Designing a small binder for a bacterial nitroreductase domain-containing protein

A proline stands just ahead of a helix on the target, a bacterial nitroreductase domain-containing protein, with a methionine and an isoleucine close by. A 66-residue minibinder is modelled against this patch. All structures and changes in binding here come from computation, not experiment.

Target sequence: MGRRVHYSQAYIAELIQAAVRSCPSAFNSQSARIVILFGDSHNKFWEIVKEVKCQEMPAQIFEGIGIKIDQCAAAFGTVLFYEDQTIIQQLQKKMPMSAEDFPVWSEQTSGMAQFAVWTALADSGLGASLQHYNPMVDQAVAAHFKIDENWLLRAQLCFGSIEQPAEARPDPNFQDRFRIFT

Starting binder: GALARMSNAELVKYMRDLLKEYKARKAASKTGRTPEIIRLRFILHAAAEYFRSVGMDDEAEEFASV

The two are predicted to dock like this:
């Protein structure tokens, strides 16, 4: 992914916000919290990831990871997906019989927001790549960007211009994944 | 910071020590998902990718299997 993007940052931010606004959530909690990073903030985020991930790692092993991080940094922007733990904890208190379910439903809620944003970007002709450098990076990212301590980082979606077309995915057992009842 | 470069033989020994530590922490943990377990698994999988890139496929599989 690259930076040959013909949309303004404001347009892309509105596109992402619209996608999240239309997204369902468990118990209509609206627990997703979204941080959108462009320009210097996008670059700084990936510098933090690289700094954190290199700790206590032999240099030759880190070189491969560093290449992957640099590929993300070469994108146009990054979306950070958080789940507001205060809302989840309030639901657990209100419905204690389901207390163990709410963290699972929170992950599903975040997955729907991630898919909605990814699809909206793809529909505009942008490429994206979903990353999971959490939980190792969470503290350093929160310290730099002043993220609320109650927000749990679930994923990072870097996006930009499509520089290489995606390869087709084989699915030789596709029909086995479905059952249709009438 | 990152640790200094090692020979591939030294790196195998280092990574085997980390694999032993990972297994010990995993066995002792009720959740299996402490911050140190997560960090060690990340390093072990990154080592597997490195060993594949240099043609050490047996060592790569040893560290990928966690």
């Amino acid at each position: 992914m690259g930076r040959r993007v013909h949309y303004s940052q404001a347009y892309i931010a509105e596109l992402i916000q619209a996608a999240v606004r239309s997204c369902p959530s468990a118990f209509n909690s609206q627990s997703a919290r979204i941080v959108i990073l462009f320009g210097d903030s996008h670059n700084k985020f990936w510098e933090i990831v690289k700094e954190v991930k290199c700790q206590e790692m032999p240099a030759q092993i880190f070189e491969g990871i560093g290449i992957k991080i640099d590929q993300c940094a070469a994108a146009f922007g990054t979306v950070l997906f958080y789940e507001d733990q205060t809302i989840i904890q309030q639901l657990q208190k209100k419905m204690p019989m389901s207390a163990e379910d709410f963290p699972v439903w929170s992950e599903q809620t975040s997955g729907m927001a991630q898919f909605a944003v990814w699809t909206a970007l793809a529909d505009s002709g942008l490429g994206a790549s979903l990353q999971h450098y959490n939980p190792m990076v969470d503290q350093a990212v929160a310290a730099h960007f002043k993220i609320d301590e109650n927000w749990l980082l679930r994923a990072q979606l870097c996006f930009g211009s499509i520089e290489q077309p995606a390869e087709a995915r084989p699915d030789p057992n596709f029909q086995d994944r479905f059952r249709i009842f009438t | 910071g990152a640790l200094a470069r090692m020979s591939n033989a030294e790196l195998v020994k280092y990574m085997r020590d980390l694999l032993k530590e990972y297994k010990a922490r995993k066995a002792a943990s009720k959740t299996g998902r402490t911050p140190e377990i997560i960090r060690l698994r990340f390093i072990l999988h990154a080592a597997a990718e490195y060993f594949r890139s240099v043609g050490m496929d047996d060592e790569a599989e040893e560290f990928a299997s966690v």

The binder's opening loop runs along target residues Cys54 to Gln60, and its first helix meets Pro58, Gln60 and Ile61. Its second helix spans a wider surface that includes the target's Met57, Ile65, Lys68, Pro135 and Met136. Each candidate carries substitutions in the template, the best binder so far, and is compared with it.

1. What happens when Met6Lys in the opening loop joins Ala47Ile and Glu49Phe in the second helix? The candidate underperforms in silico, so the starting design remains the template. Lys6 keeps the backbone hydrogen bond to the target's Gln60 and adds contact with Pro58, while Ile47 still meets Ile61. Phenylalanine cannot replace Glu49's salt bridge to the target's Lys68 and finds no steady partner. The binder's Leu11 also loses Gln60, and its Met15 loses Ile61. Any of the three substitutions could be responsible.

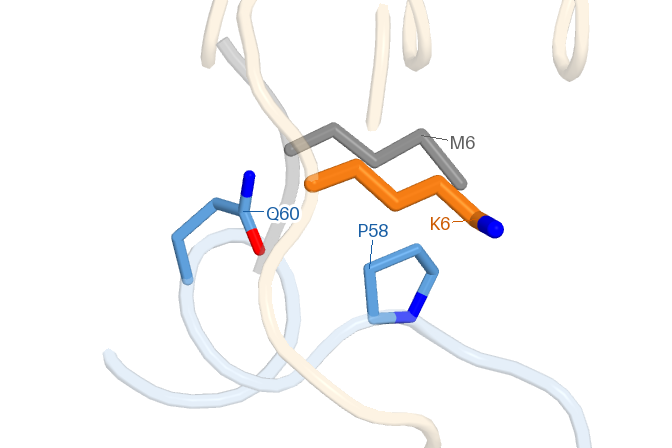
Met6Lys beside target Pro58 and Gln60, with the old side chain gray, the new one orange and target residues blue. In every panel, a dashed line is a polar contact in that particular model; the text counts only contacts that most of the models share.

2. How do Leu11Lys in the first helix and Glu49Asn and Tyr50Phe in the second fare together? They give a far poorer predicted binder and are dropped. No reliable pose emerges, so only the old contacts offer clues. Leu11 lies against the target's Pro58, Gln60 and Ile61, a largely nonpolar surface that probably suits a charged lysine badly. However, Glu49's salt bridge and Tyr50's hydroxyl are removed too.

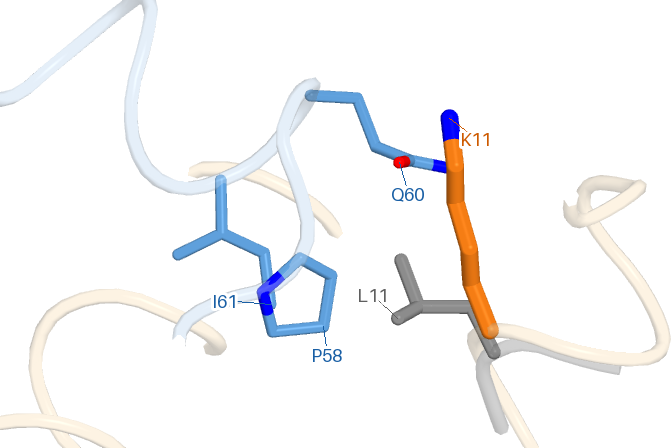
Leu11Lys with target Pro58, Gln60 and Ile61.

3. What does Ala47Glu do alone in the second helix? It underperforms by a wide margin in silico and is discarded. Alanine's methyl group rests on the target's Ile61, whereas the glutamate version cannot be placed with confidence. A longer, charged side chain probably finds too little room there and no partner to compensate for the water it must shed.

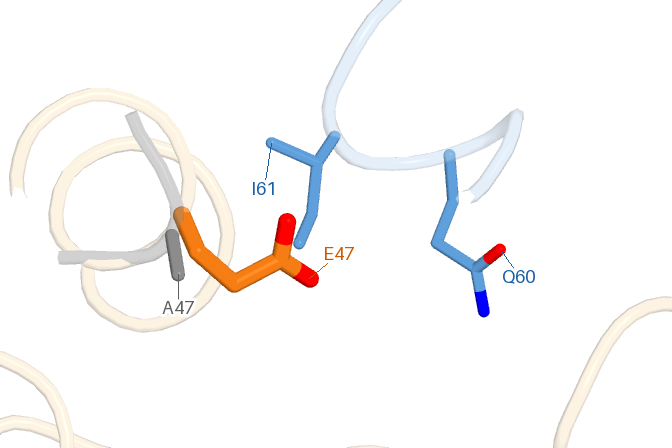
Ala47Glu with target Gln60 and Ile61.

4. And Ala46Tyr, one position earlier? Predicted binding is about the same, and the template stays. Ala46 touches the target's Met57 and Ile65. Tyrosine keeps Ile65 and reaches Gly64 and Lys68, but gives up Met57, while the binder's Tyr50 loses Ile61. There seems to be room for a ring here, with gains and losses roughly cancelling.

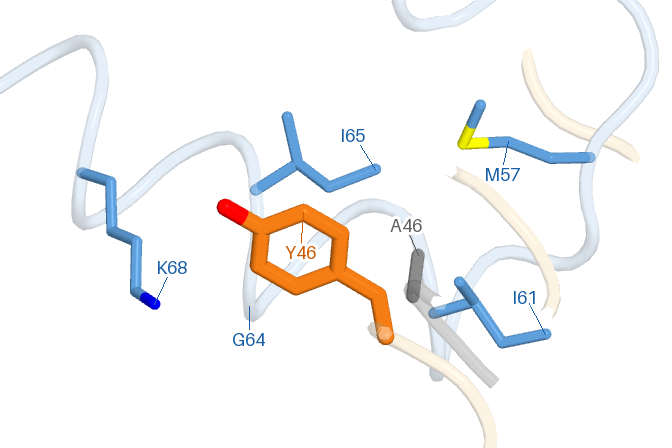
Ala46Tyr with target Met57, Ile61, Gly64, Ile65 and Lys68.

5. What follows from Leu11Gly paired with Ala47Met, one in each contacting helix? The result is a much poorer predicted binder, which is set aside. Its placement on the target is uncertain. Glycine removes the side chain that covers the target's Pro58, Gln60 and Ile61, and it tends to loosen helices. Methionine may crowd Ile61 where alanine fits. The two effects cannot be separated.

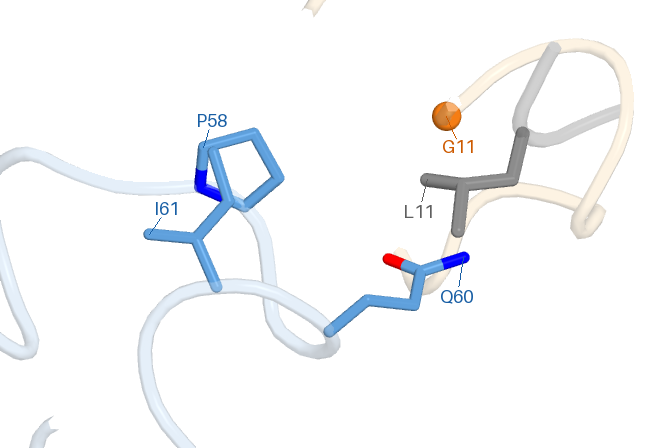
Leu11Gly with target Pro58, Gln60 and Ile61.

6. How does the opening loop respond to Arg5Lys with Met6Phe? This pair underperforms in silico and is not kept. Arg5 lies on the target's Gln60 and forms a salt bridge with Glu63, while lysine only grazes Ala59 and Gln60. Phe6 preserves the backbone hydrogen bond to Gln60. Elsewhere, the binder's Gly1 loses its hydrogen bond to Gln55, and both Met15 and Tyr50 lose Ile61, so the cause need not be the missing salt bridge.

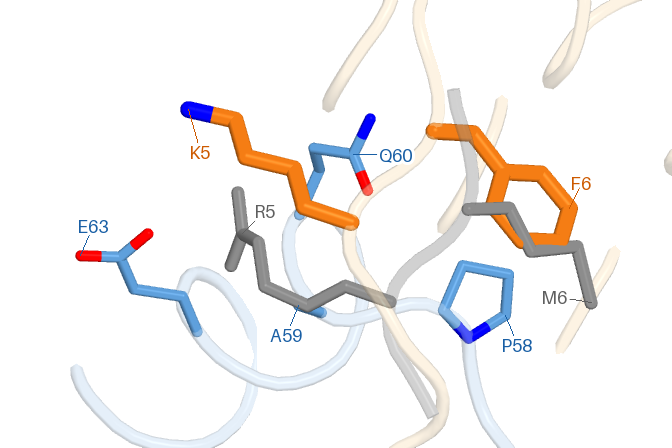
Arg5Lys and Met6Phe with target Pro58, Ala59, Gln60 and Glu63.

7. What is the effect of Met15Tyr in the first helix? It makes a poorer predicted binder, leaving the template unchanged. Methionine touches the target's Ile61; tyrosine touches both Ile61 and Pro58, and the binder's Phe42 gains Tyr133. Yet Leu11 loses Ile61, Leu3 loses Glu56, and Gly1 loses its bond to Gln55. The rigid ring may win its extra contact by displacing its neighbors.

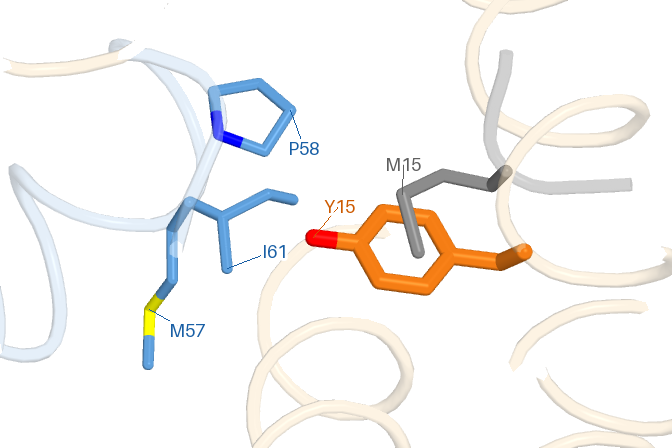
Met15Tyr with target Met57, Pro58 and Ile61.

8. Where does Arg5Ala, alone in the opening loop, lead? It outperforms in silico and becomes the template. The salt bridge to the target's Glu63 disappears, and alanine merely brushes Ala59 and Gln60. The binder's Met6 gains Pro58 and its Ile43 gains Glu56, although Gly1 loses Gln55 and Met15 loses Ile61. These exchanges do not clearly explain the gain, but the salt bridge appears dispensable, as exposed ones often are.

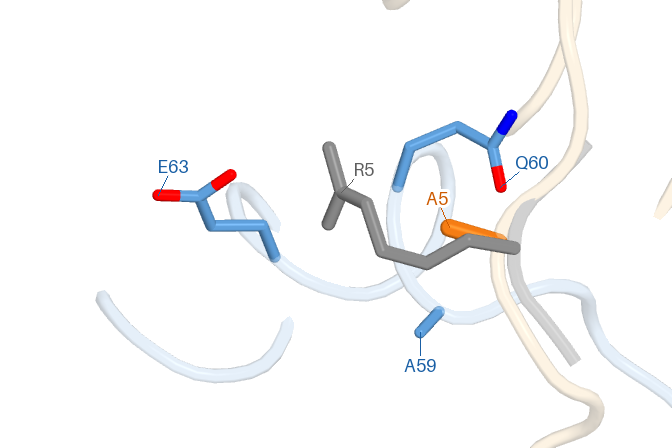
Arg5Ala with target Ala59, Gln60 and Glu63.

9. What comes of Ala4Gln in the loop with Arg39Ala and Glu49Ala in the second helix? Predicted binding is far poorer, and the Arg5Ala template stands. The candidate has no dependable pose. In the template, Ala4 hardly meets the target and Glu49 no longer has a steady contact. Arg39, however, hydrogen-bonds to the target's Gln55 and to the backbone of Val52 and Gln55, and lies against Met136. Its removal is the likeliest cause, though it is not tested alone.

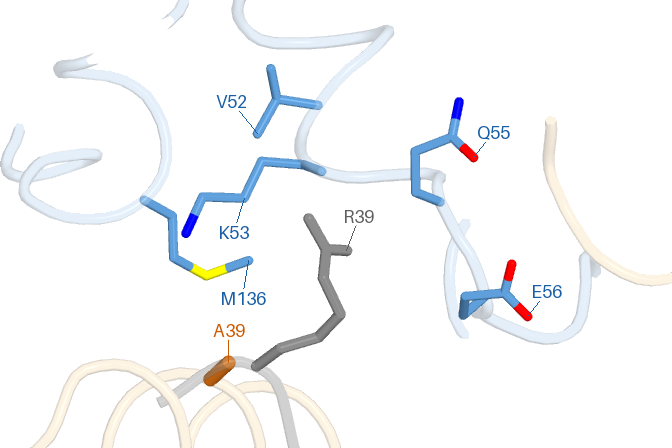
Arg39Ala with target Val52, Lys53, Gln55, Glu56 and Met136.

10. How does the loop substitution Leu3Glu combine with Ala46Arg and Tyr50Phe in the second helix? The candidate is roughly level in silico and is not adopted. The pose shifts, and Glu3 lacks both Leu3's contacts with the target's Glu56, Met57 and Pro58 and its backbone hydrogen bonds to Met57 and Ala59. Arg46 adds Ile65 to Met57, and Phe50 keeps Gln60 and Ile61, suggesting that the hydroxyl is optional. The binder's Phe42 trades Met136 for Tyr133, and Met6 loses Pro58.

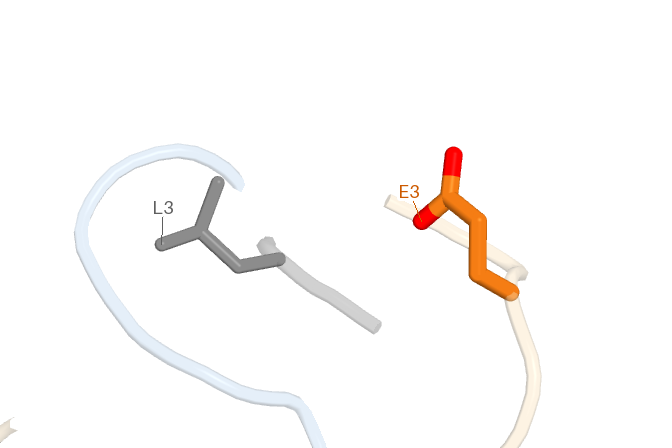
Leu3Glu in the binder's opening loop.

11. What about Leu3Thr in the loop with Glu49Gln in the second helix? This is a better predicted binder, and both substitutions are carried forward. Thr3 gives up leucine's packing and backbone bonds, while Gln49 forms a hydrogen bond to the target's Lys68 where glutamate had no steady partner. The binder's Phe42 moves from Met136 to Tyr133, and Ala46 from Met57 to Ile65. The new bond is a plausible source of the gain, but neither substitution is isolated.

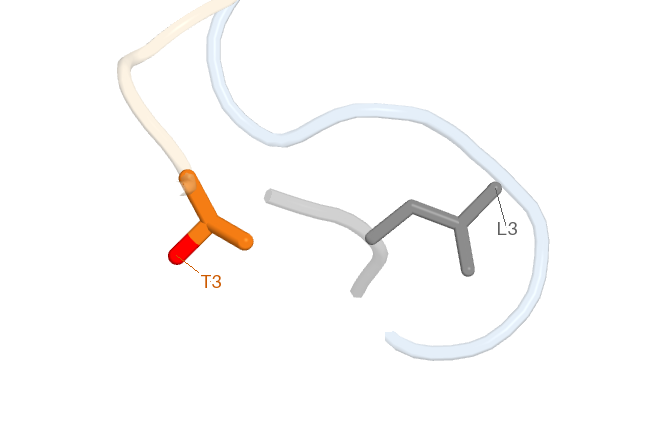
Leu3Thr in the binder's opening loop.

12. What do Ala2Pro and Thr3Leu in the loop do alongside Ser53Arg in the second helix? Together they outperform in silico, giving the new template. None of the three old residues has a steady target contact. Pro2 now rests on the target's Cys54 and Ala59, and the restored Leu3 regains its packing on Met57 and Pro58 and its backbone bonds to Met57 and Ala59. Arg53 only skims Gln60 and Gly64, while the binder's Pro35 gains Pro135. Proline may stiffen the loop in a shape suited to backbone pairing, though the credit belongs to the set.

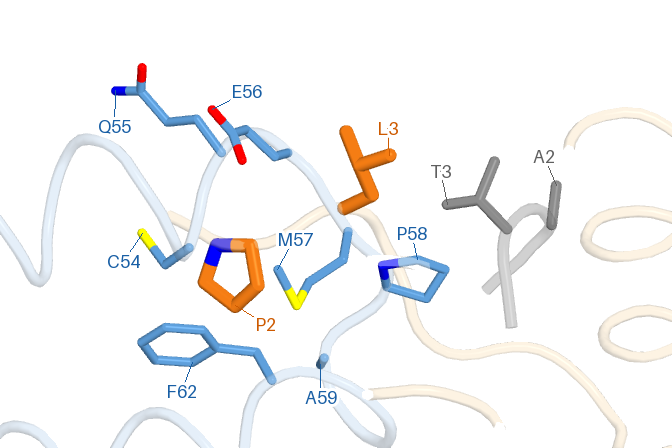
Thr3Leu and Ala2Pro beside the target stretch from Cys54 to Ala59, and Phe62.

13. How do Met6Leu, Met15Val and Ala46Phe fare, spread across the loop and both contacting helices? They yield a poorer predicted binder and are left behind. Leu6 keeps the backbone bond to the target's Gln60 but loses Pro58, and the shorter Val15 scarcely reaches Ile61, which Met15 contacts in this template. Phe46 extends from Ile65 to Gly64 and Lys68. The binder's Pro2 gains Phe62 and Ile43 gains Ile61, but Phe42 loses Met57 and Gln49 loses its bond to Lys68. The new contacts apparently fail to offset the losses.

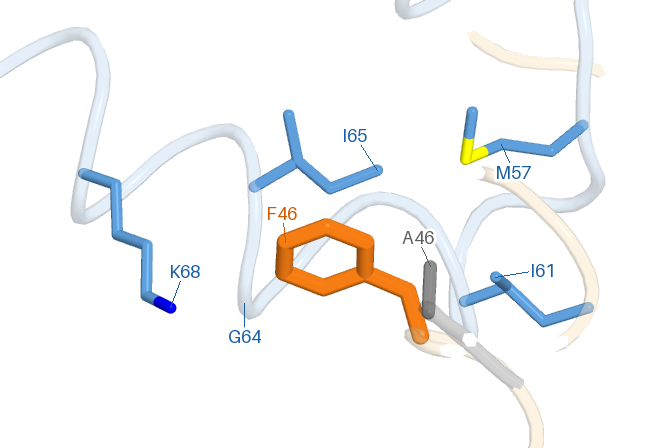
Ala46Phe with target Met57, Ile61, Gly64, Ile65 and Lys68.

14. What if Met6Leu instead accompanies Leu11Ser in the first helix and Phe42Ile in the second? The candidate greatly underperforms in silico, and the template holds. Leu6 retains methionine's contacts this time, but Ser11 only grazes the target's Pro58, Gln60 and Ile61. Ile42 keeps none of the ring's contacts with Lys53, Met57, Ile65 and Tyr133. The binder also loses the Leu3 backbone bond to Met57, the Ile38 contact with Pro135 and the Gln49 bond to Lys68. Shrinking two hydrophobic anchors at once probably explains the drop.

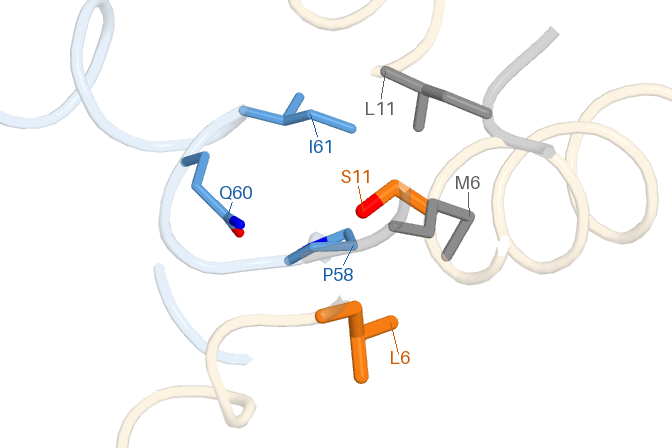
Leu11Ser and Met6Leu with target Pro58, Gln60 and Ile61.

15. What results from Pro2Ser and Ala5Asn in the loop with Ala46Tyr in the second helix? A far poorer predicted binder results, and it is not kept. Ser2 loses proline's contacts with the target's Cys54 and Ala59, Asn5 remains marginal, and Tyr46 touches only Ile65, as alanine does. The binder's Leu3 loses both its packing and its backbone bond with Met57, and Leu11 loses Ile61. Since Ala46Tyr is neutral in the starting design, the loop substitutions are the stronger suspects.

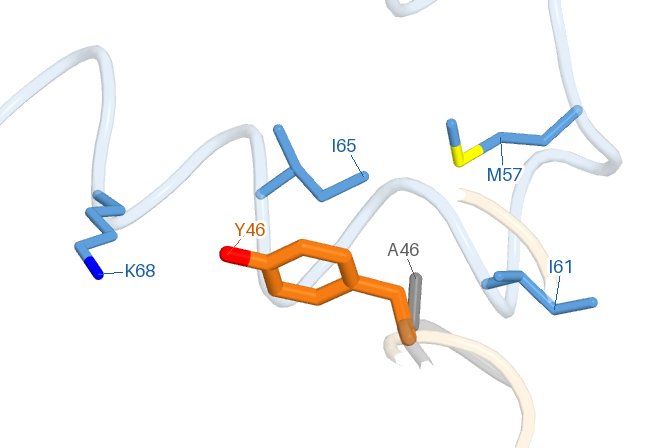
Ala46Tyr with target Met57, Ile61, Ile65 and Lys68.

The best design is candidate 12, which differs from the start by Ala2Pro, Arg5Ala, Glu49Gln and Ser53Arg. It is a far better predicted binder than the starting design, with a confidently modelled interface.

Final binder: GPLAAMSNAELVKYMRDLLKEYKARKAASKTGRTPEIIRLRFILHAAAQYFRRVGMDDEAEEFASV

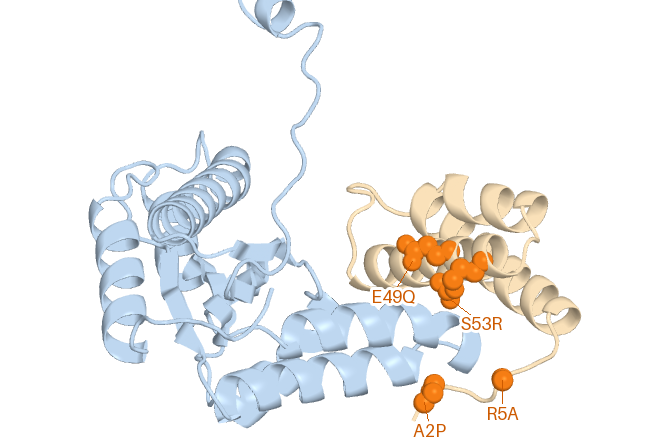
The final complex, with the target pale blue, the binder pale orange and side chains that differ from the start as orange spheres.

On this target, the predictions favor a hydrophobic grip around Met57, Pro58, Ile61 and Ile65. The binder supplies it with leucine at position 11, a flexible methionine at 15, an aromatic ring at 42, isoleucine at 43 and a small alanine at 47. Around that core, they favor Arg39 near the target's Glu56 and Met136, Gln49 bonding to Lys68, and a Pro2–Leu3 loop paired with the target's backbone. Alanine is preferred to arginine at position 5, while position 46 can take bulk with no predicted benefit.

The clearest things to avoid, from single substitutions, are glutamate at position 47 and tyrosine at 15. Combined substitutions also argue, less certainly, against small or charged residues at 11, larger ones at 47, and removing Pro2, Arg39 or Phe42.